# Nanobody edits against a Sphingomonadaceae multi-ubiquitin domain-containing protein

An aspartate on a target helix stood out at this site: in the starting model, arginines from two different nanobody loops converged on it, along with a tyrosine. The target was a multi-ubiquitin domain-containing protein from Sphingomonadaceae. All structures and binding outcomes here were computed, not measured.

Target sequence: MSSNPTTFHGEPGDRKPVDWDDSSELHLHEDNGGVLHRFKTIRRGTLAELIDVVMDLPEDEQPRYSIQKAGDHRLEIGEIRALFSRPDFPGNKG

Starting nanobody: QVQLQESGGGLVQAGGSLRLSCAASGNTFRVLIVGWYRQAPGKEREFVAAIYVPGDTNYADSVKGRFTISRDNAKNTVYLQMNSLKPEDTAVYYCASNSGRYWGQGTQVTVSS

Computed backbone of the complex, before any changes:
């Protein structure tokens, strides 16, 4: 039995610094309706570089992509958008 | 921050061939999808062909079998080989990245009968 359920709270830019240079992979979802998701590795780069790439895509195409960080941590579009919106994001937001 | 420059357009007789080039510069790491679109006078812009970083391609039905898109990653350049050209292919051809996020200025292709 889990004794520590995660509760979401509004959290501005006071979070622990993000390792924007973390080595990551950009993945494309091959099939939205399948039982097992297939992913194709599109590009390798730093976390910041890959977020920049995804956010440069048309909004309706963005959810087809995810970012796999080192280890087993995978970022989906909601998390990618949140990271992009951080004041400390190093890329050019326009 | 990505610049796209088309070249290779011109005047050609029906049945002929042309090869268009789209050279990307600037932050080319952002470029995952490069596509060609075309617009004839008085008509809406239409999709022609696209190529993705993994090499997958997609073509409009009207050009399938006649046009081939390819990429030279070392030169950050995408090519559109247009064969068996018809007067209906006359248009300004535009290179675009990431489904229309960045656009080139266009190159005129005119196919005479």
């Amino acid at each position: 039995m889990s004794s520590n359920p995660t509760t979401f709270h509004g959290e501005p830019g006071d979070r622990k610094p993000v390792d924007w240079d973390d080595s990551s992979e950009l993945h494309l979802h091959e099939d939205n309706g399948g039982v097992l998701h297939r992913f194709k590795t599109i590009r390798r780069g730093t976390l910041a570089e890959l977020i920049d790439v995804v956010m440069d895509l048309p909004e309706d195409e963005q959810p087809r992509y995810s970012i796999q960080k080192a280890g087993d941590h995978r970022l989906e579009i909601g998390e990618i958008r949140a990271l992009f919106s951080r004041p400390d994001f190093p890329g050019n937001k326009g | 921050q990505v610049q796209l420059q088309e070249s290779g357009g011109g005047l050609v007789q029906a049945g002929g061939s042309l090869r268009l080039s789209c050279a990307a510069s600037g932050n080319t790491f952002r470029v995952l999808i490069v596509g060609w679109y075309r617009q004839a006078p008085g008509k809406e812009r239409e999709f022609v062909a696209a190529i993705y970083v993994p090499g997958d391609t997609n073509y409009a039905d009207s050009v399938k079998g006649r046009f081939t898109i390819s990429r030279d990653n070392a030169k950050n350049t995408v090519y559109l080989q247009m064969n068996s050209l018809k007067p209906e292919d006359t248009a300004v051809y535009y290179c675009a990245s990431n489904s229309g996020r960045y656009w080139g200025q266009g190159t005129q292709v005119t196919v005479s009968s």

That aspartate, target D56, formed salt bridges with binder R30 in CDR1 and R101 in CDR3, and a hydrogen bond with binder Y102. Nearby, binder F29 and L32 rested on a largely hydrophobic surface spanning the helix and neighbouring strands, while CDR2 lay against the strand carrying target K40, I42 and R43. Both starting chains had a V53 and a D56. Each trial was made from, and compared with, the best design so far, called the baseline.

## Trial 1: P54D

Where P54D was made, the binder's predicted affinity slipped. Binder P54, in CDR2, had rested against target K40 and I42, and the variant could not be placed reliably. Aspartate might seem a natural partner for the lysine, but it offers little to an isoleucine and frees a backbone that proline restrains. Either cost could have outweighed the charge. The edit was dropped.

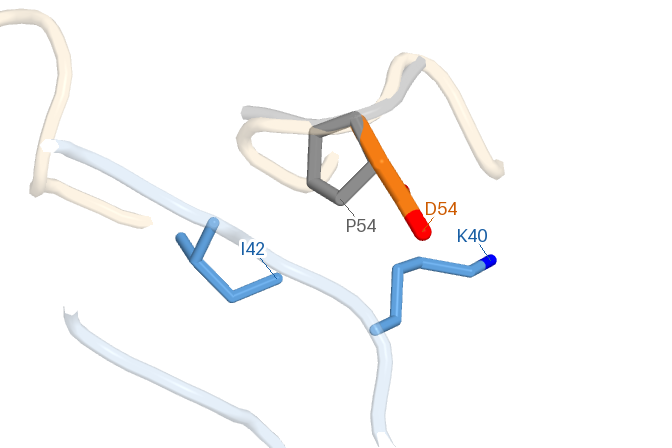
P54D laid onto the earlier pose, with the old side chain in gray, the new one in orange, and target K40 and I42 in blue. Here and below, any dashes link polar atoms that lie close in one sampled model; the description keeps to bonds found in a majority of the models.

## Trial 2: Y52L

Y52L on the target was predicted to be a wash. Binder Y52 in CDR2 had no consistent partner, whereas leucine reached target I42. In exchange, binder P54 lost its packing against I42, binder V53 lost its packing against target R43, and binder R71 came near that same positively charged arginine. The gain and losses may have cancelled, and the baseline stayed as it was.

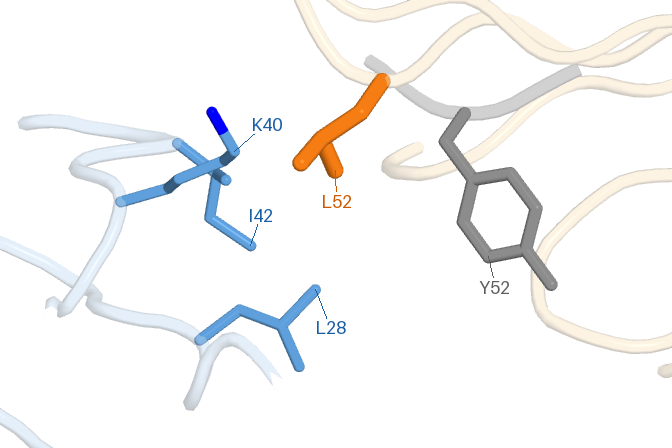
Y52L with target L28, K40 and I42.

## Trial 3: V31Y

Following V31Y, modelled binding to the target was reduced. Binder V31 in CDR1 had made a backbone hydrogen bond to target R43, and no dependable pose emerged with tyrosine. A backbone bond needs no particular side chain, but it does need the chains to sit close, which a bulky ring may have prevented. Valine was retained.

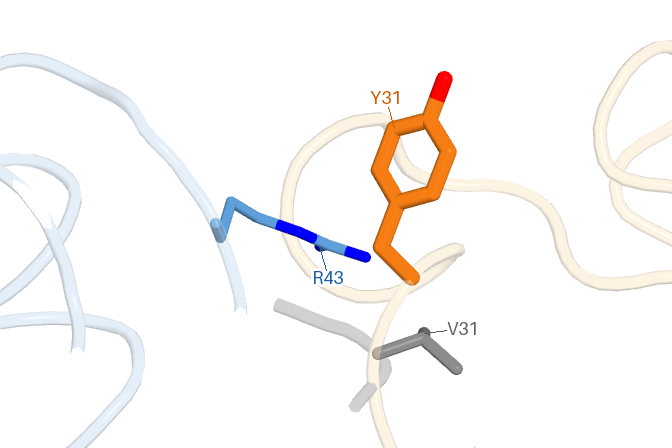
V31Y laid onto the earlier pose, beside target R43.

## Trial 4: N98Y

With N98Y, binding was expected to decrease relative to the baseline. Binder N98 in CDR3 had lain against target L57, in the loop just past the helix. Tyrosine can pack well against leucine, so the loss may reflect too little room for a ring, although the variant's placement was too uncertain to confirm this. The edit was not kept.

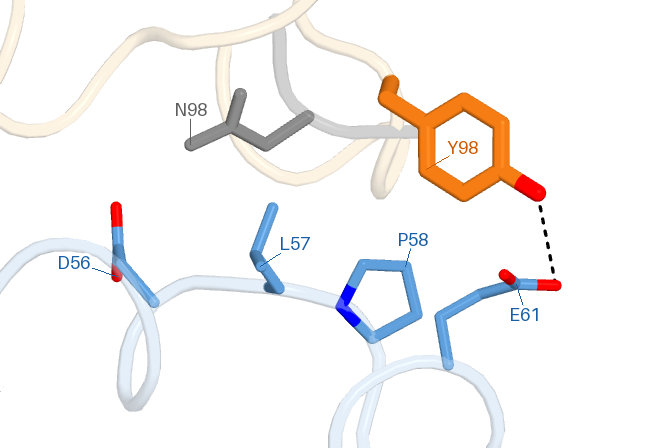
N98Y with target D56, L57, P58 and E61.

## Trial 5: N98G

Computed affinity following N98G, with the baseline as reference, decreased. Glycine removed the side chain that had met target L57 and would also loosen CDR3; no trustworthy complex resulted. Since both a larger and a smaller residue fared worse, asparagine plausibly supplied a useful size or loop geometry. It stayed in place.

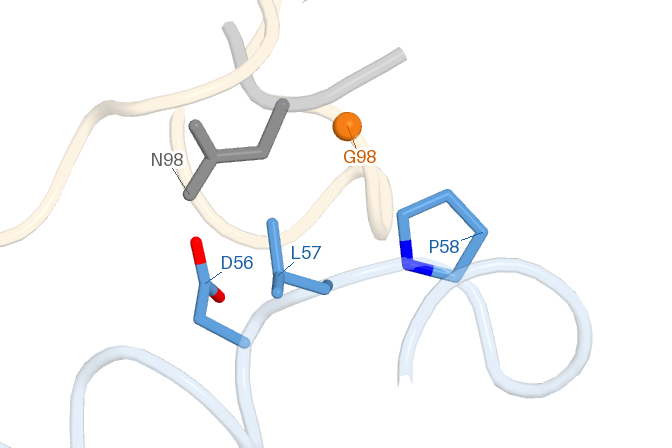
N98G with target D56, L57 and P58.

## Trial 6: Y102H

Where Y102H was made, predicted affinity was preserved. Binder Y102 in CDR3 had both leaned on target D56 and hydrogen bonded to it, and histidine did the same. A flat ring carrying a hydrogen bond donor seemed sufficient beside this carboxylate. With nothing gained, the baseline kept tyrosine.

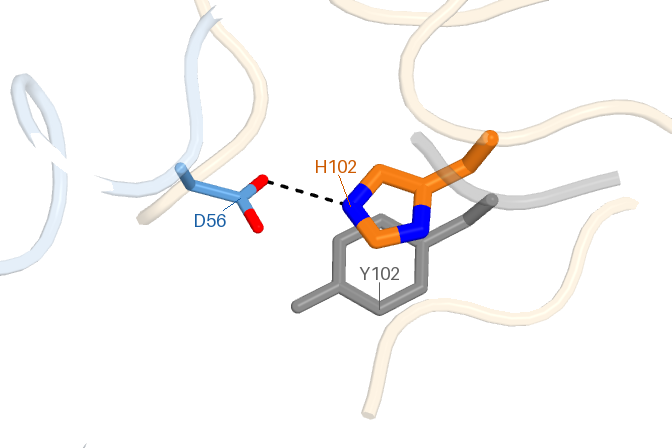
Y102H beside target D56.

## Trial 7: N27K+P54N+D56L

N27K+P54N+D56L was a probable impairment in the model. Binder N27 in CDR1 had only grazed target D52. In CDR2, however, binder P54 had covered target K40 and I42, and binder D56 had formed a salt bridge with that lysine.

The variant had no reliable pose. Leucine cannot keep a salt bridge and asparagine lacks proline's rigid, nonpolar ring, so damage to CDR2 was a reasonable suspicion. No single edit could be blamed, and none was carried forward.

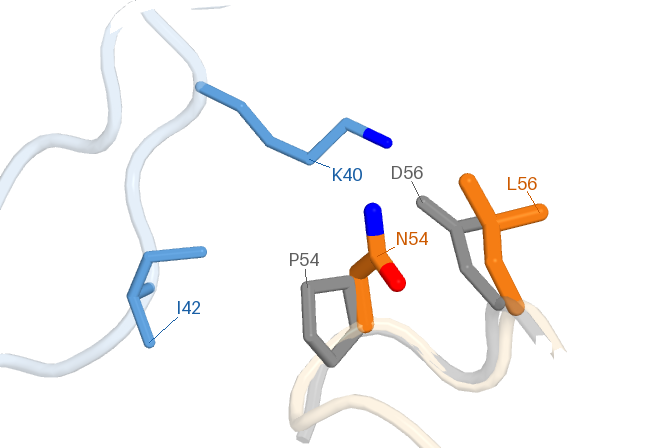
P54N and D56L laid onto the earlier pose, with target K40 and I42.

## Trial 8: V31W

Following V31W, predicted binding was reduced. The backbone hydrogen bond from binder V31 to target R43 could not be assessed in the variant, whose position on the target was unresolved. Tryptophan echoed tyrosine, supporting the inference that large aromatics fit poorly where CDR1 approaches the target strand. The baseline was unchanged.

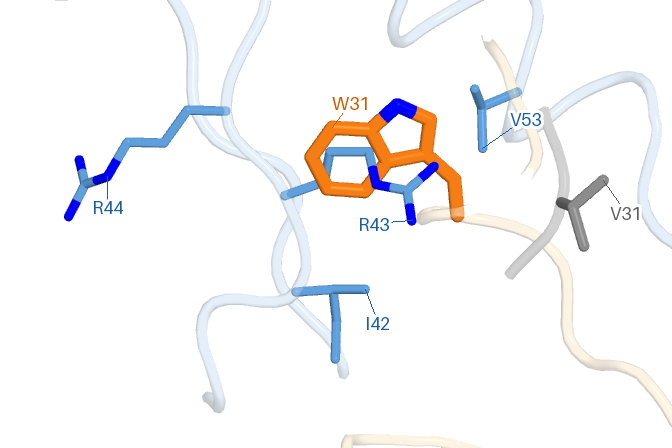
V31W laid onto the earlier pose, with target I42, R43, R44 and V53.

## Trial 9: V53E

With V53E, modelled binding deteriorated versus the baseline. Binder V53 in CDR2 had sat against target I42 and R43. Glutamate could in principle pair with the arginine, but no convincing pose was found. Putting a carboxylate beside the isoleucine may have cost both hydrophobic packing and contact with water. The edit was set aside.

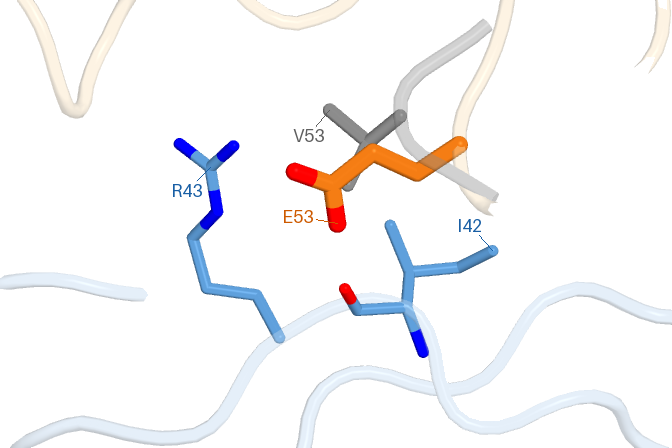
V53E laid onto the earlier pose, with target I42 and R43.

## Trial 10: V31I+Y52L+V53I

With V31I+Y52L+V53I, binding was expected to increase, and the variant became the baseline. Binder I31 only brushed target R43, where valine had made a backbone hydrogen bond. Binder position 52 had no lasting contact before or after, and binder I53 met target R43 but no longer packed against target I42.

These contacts did not explain the gain. Aliphatic side chains of slightly different shape may have settled CDR1 and CDR2 more favorably. Y52L alone had been neutral, and the credit belonged to the combination.

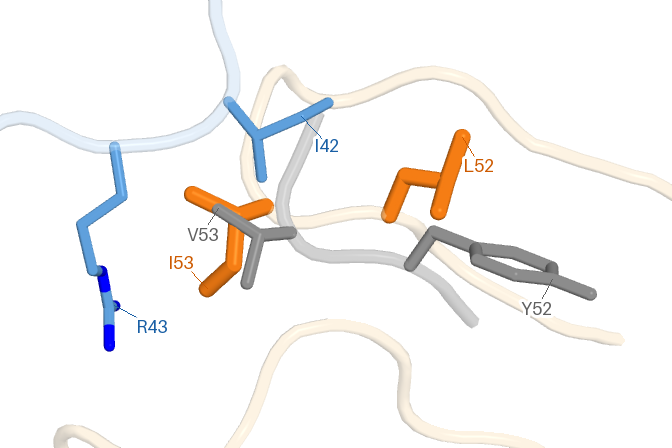
V53I and Y52L with target I42 and R43.

## Trial 11: L32Y

Predicted affinity following L32Y decreased sharply against the new baseline. Binder L32 in CDR1 had nestled among target L26, I42, V53, L57 and Y65, at the hydrophobic centre of the site. The tyrosine variant could not be placed with confidence. A longer, rigid ring tipped with a hydroxyl probably suited neither the shape nor the chemistry of this pocket. Leucine was retained.

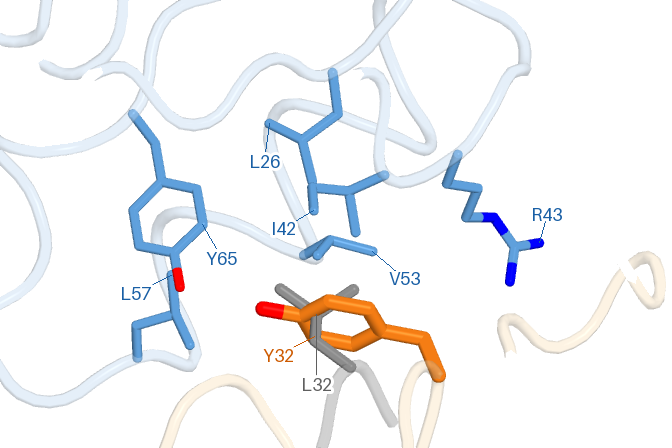
L32Y with target L26, I42, R43, V53, L57 and Y65.

## Trial 12: I33E

Where I33E was made, computed affinity climbed steeply, and the edit joined the baseline. Neither isoleucine nor glutamate at this CDR1 position held a steady contact with the target. The differences appeared in CDR3, where binder S99 gained packing against target E61 and binder R101 against target P58.

The effect was therefore probably indirect, perhaps through how CDR3 sat against the rest of the nanobody. The contacts did not establish a mechanism, but the trial showed that a residue next to an anchor can matter greatly without engaging the target itself.

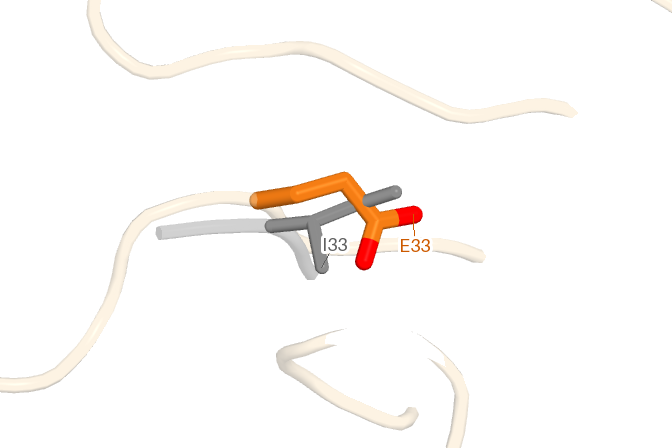
I33E, with no target residue close enough to be drawn.

## Trial 13: I53V

I53V on the target was a probable wash in the model. Binder I53 by now only skimmed target I42 and R43, and restoring valine brought back packing against both. Closer contact brought no predicted benefit, which suggested that either branched hydrophobic residue served in this background. The baseline kept isoleucine.

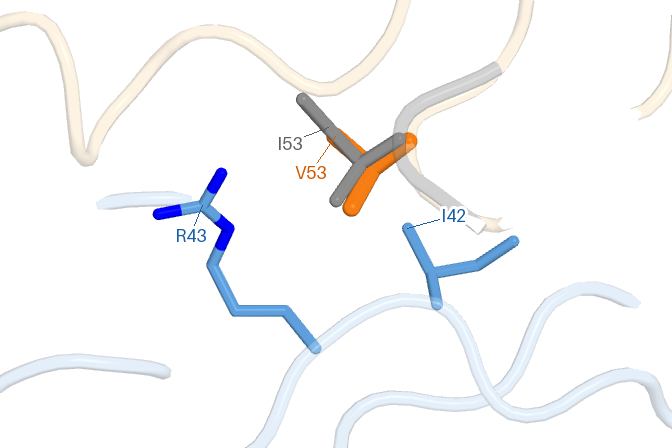
I53V with target I42 and R43.

## Trial 14: T28P

Following T28P, modelled binding was reduced. Threonine and proline at this CDR1 position each made only glancing contact with target R43, so the contacts offered no explanation. Proline removes a backbone hydrogen bond donor and restricts the chain, which may have been costly immediately before binder F29. The edit was discarded.

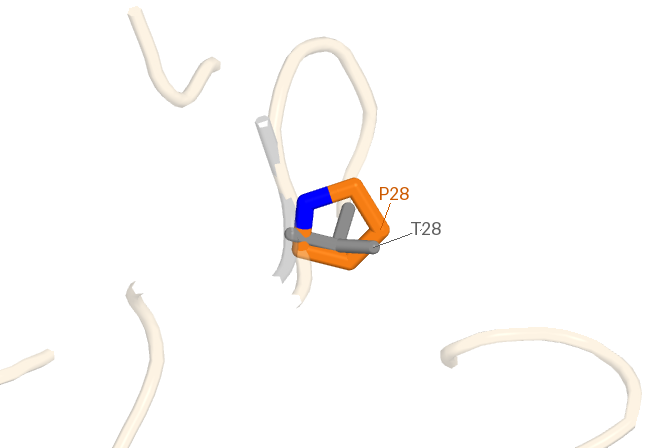
T28P, with no target residue near enough to appear.

## Trial 15: R30G

With R30G, predicted binding deteriorated versus the baseline. Binder R30 had formed salt bridges with target D52 and D56, about a helical turn apart, and had lain against the latter. Glycine kept only a faint contact with target V53. Elsewhere, binder D56 came close to the similarly charged target E30. Losing a long, positive side chain able to span the helix's acidic face was the likeliest cause, and arginine stayed.

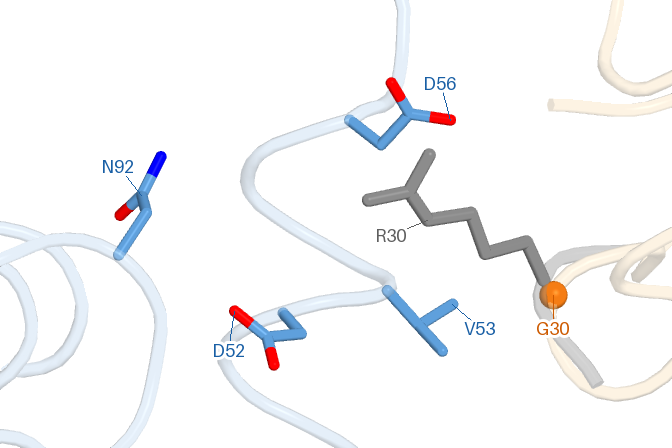
R30G with target D52, V53, D56 and N92.

## Trial 16: S99L

With S99L, binding was expected to decrease relative to the baseline. Serine and leucine at this CDR3 position both rested against target E61, so no lost contact accounted for the result. A purely nonpolar side chain may have been a poor neighbour for a carboxylate, screening it from water while offering no polar partner. The edit was not adopted.

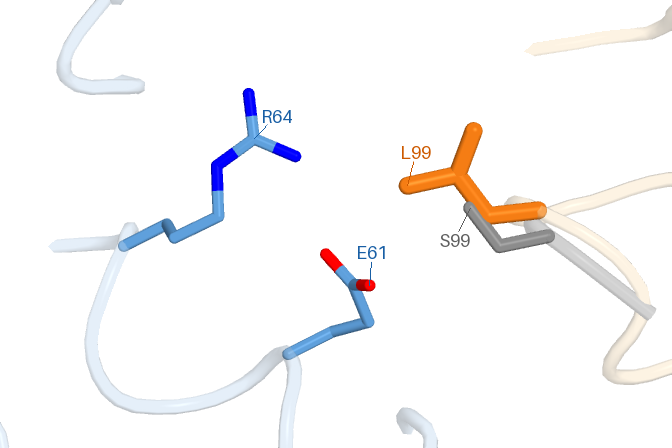
S99L with target E61 and R64.

## Trial 17: R30Y+L32H+L52Y

Computed affinity following R30Y+L32H+L52Y fell far below the baseline's. Binder R30 had paired with target D52 and D56, binder L32 had occupied the hydrophobic pocket, and binder L52 had by now come to lie against target K40. No credible pose remained.

Removing the positive charge while putting a polar ring in the pocket plausibly disrupted neighbouring anchors together, though the share of each edit was unknown. All were dropped.

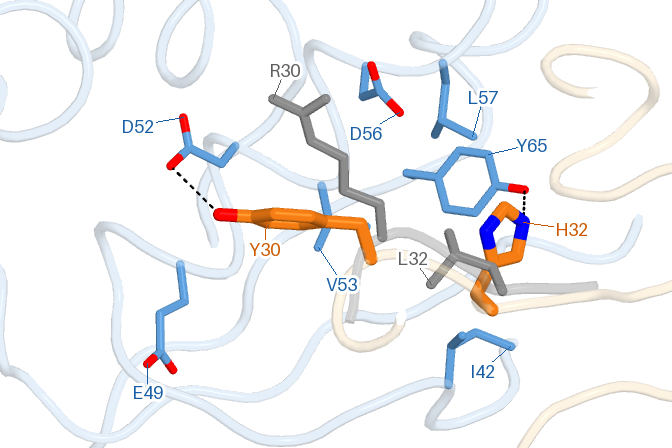
L32H and R30Y with target I42, E49, D52, V53, D56, L57 and Y65.

## Trial 18: F29Y

Where F29Y was made, predicted affinity slipped. Binder F29 had fitted among target R43, E49, L50 and V53. Tyrosine kept the backbone hydrogen bond to R43 and added a hydrogen bond to target D52, but its packing shrank to target V53 alone. Binder I31 also lost the backbone hydrogen bond to target R43 that it made in this baseline.

Accommodating the hydroxyl apparently shifted the ring out of its seat, at a price the new bond did not repay. Phenylalanine was retained.

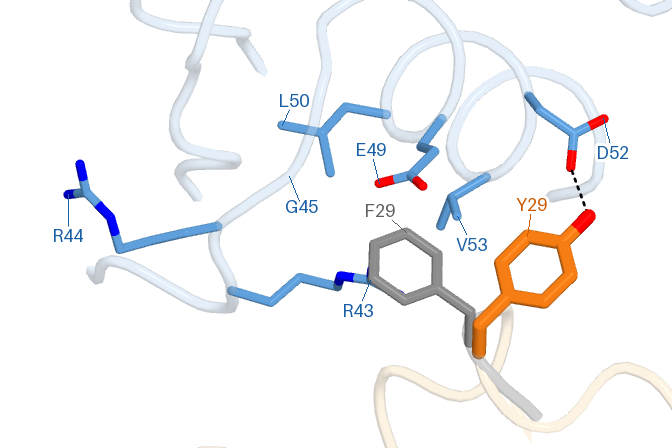
F29Y with target R43, R44, G45, E49, L50, D52 and V53.

## Trial 19: S99K

S99K on the target was a predicted improvement and was carried forward. Like serine, the binder's lysine lay against target E61, and it also approached the positively charged target R64. No salt bridge appeared, so the contacts alone did not explain the gain. Since leucine had fared worse here, a flexible chain with a charged tip probably suited the glutamate's surroundings better than nonpolar bulk, despite the nearby arginine.

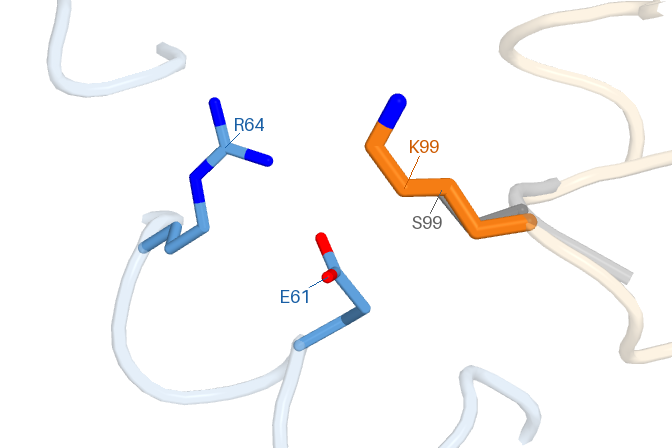
S99K with target E61 and R64.

## V31I+I33E+Y52L+V53I+S99K

The best design overall carried V31I+I33E+Y52L+V53I+S99K. It was predicted to bind far better than the starting nanobody, and its interface was modelled with confidence.

Final nanobody: QVQLQESGGGLVQAGGSLRLSCAASGNTFRILEVGWYRQAPGKEREFVAAILIPGDTNYADSVKGRFTISRDNAKNTVYLQMNSLKPEDTAVYYCASNKGRYWGQGTQVTVSS

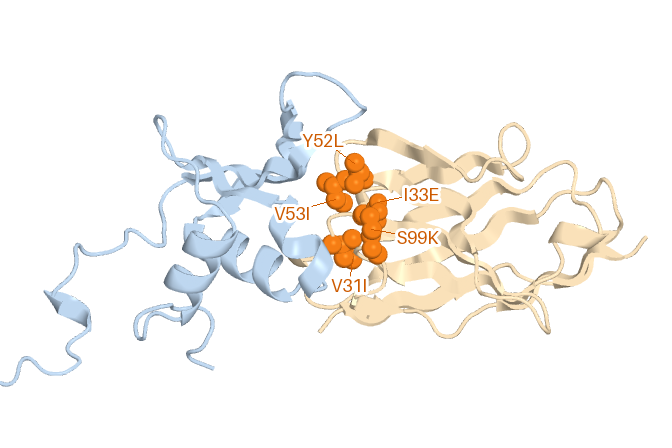
The whole final complex, with the target in pale blue, the binder in pale orange, and the side chains that differ from the start as orange spheres.

## What this target wants from a binder

The predictions favored an interface built around CDR1. Binder L32 filled the hydrophobic pocket, F29 packed between the target's strand and helix, and R30 bridged target D52 and D56. In the final model, binder T28, F29 and I31 also made backbone hydrogen bonds to target R43, and the better designs had valine or isoleucine at position 31. Glutamate at binder position 33 was strongly favored over isoleucine, apparently for an indirect reason.

In CDR2, the models favored P54 against target K40 and I42, with binder D56 pairing with the lysine. They accepted tyrosine or leucine at binder position 52 and valine or isoleucine at 53. In CDR3, they favored N98 against target L57 and K99 beside target E61. Binder R101, never edited, engaged target D56 alongside a hydrogen-bonding ring at binder position 102, either tyrosine or histidine.

On the binder, the predictions argued most strongly against tyrosine at 32. They also disfavored proline at 28, an added hydroxyl at 29, loss of the arginine at 30, large aromatics at 31, tyrosine or glycine at 98, leucine at 99, and acidic residues at 53 or 54, even with target K40 and R43 close by.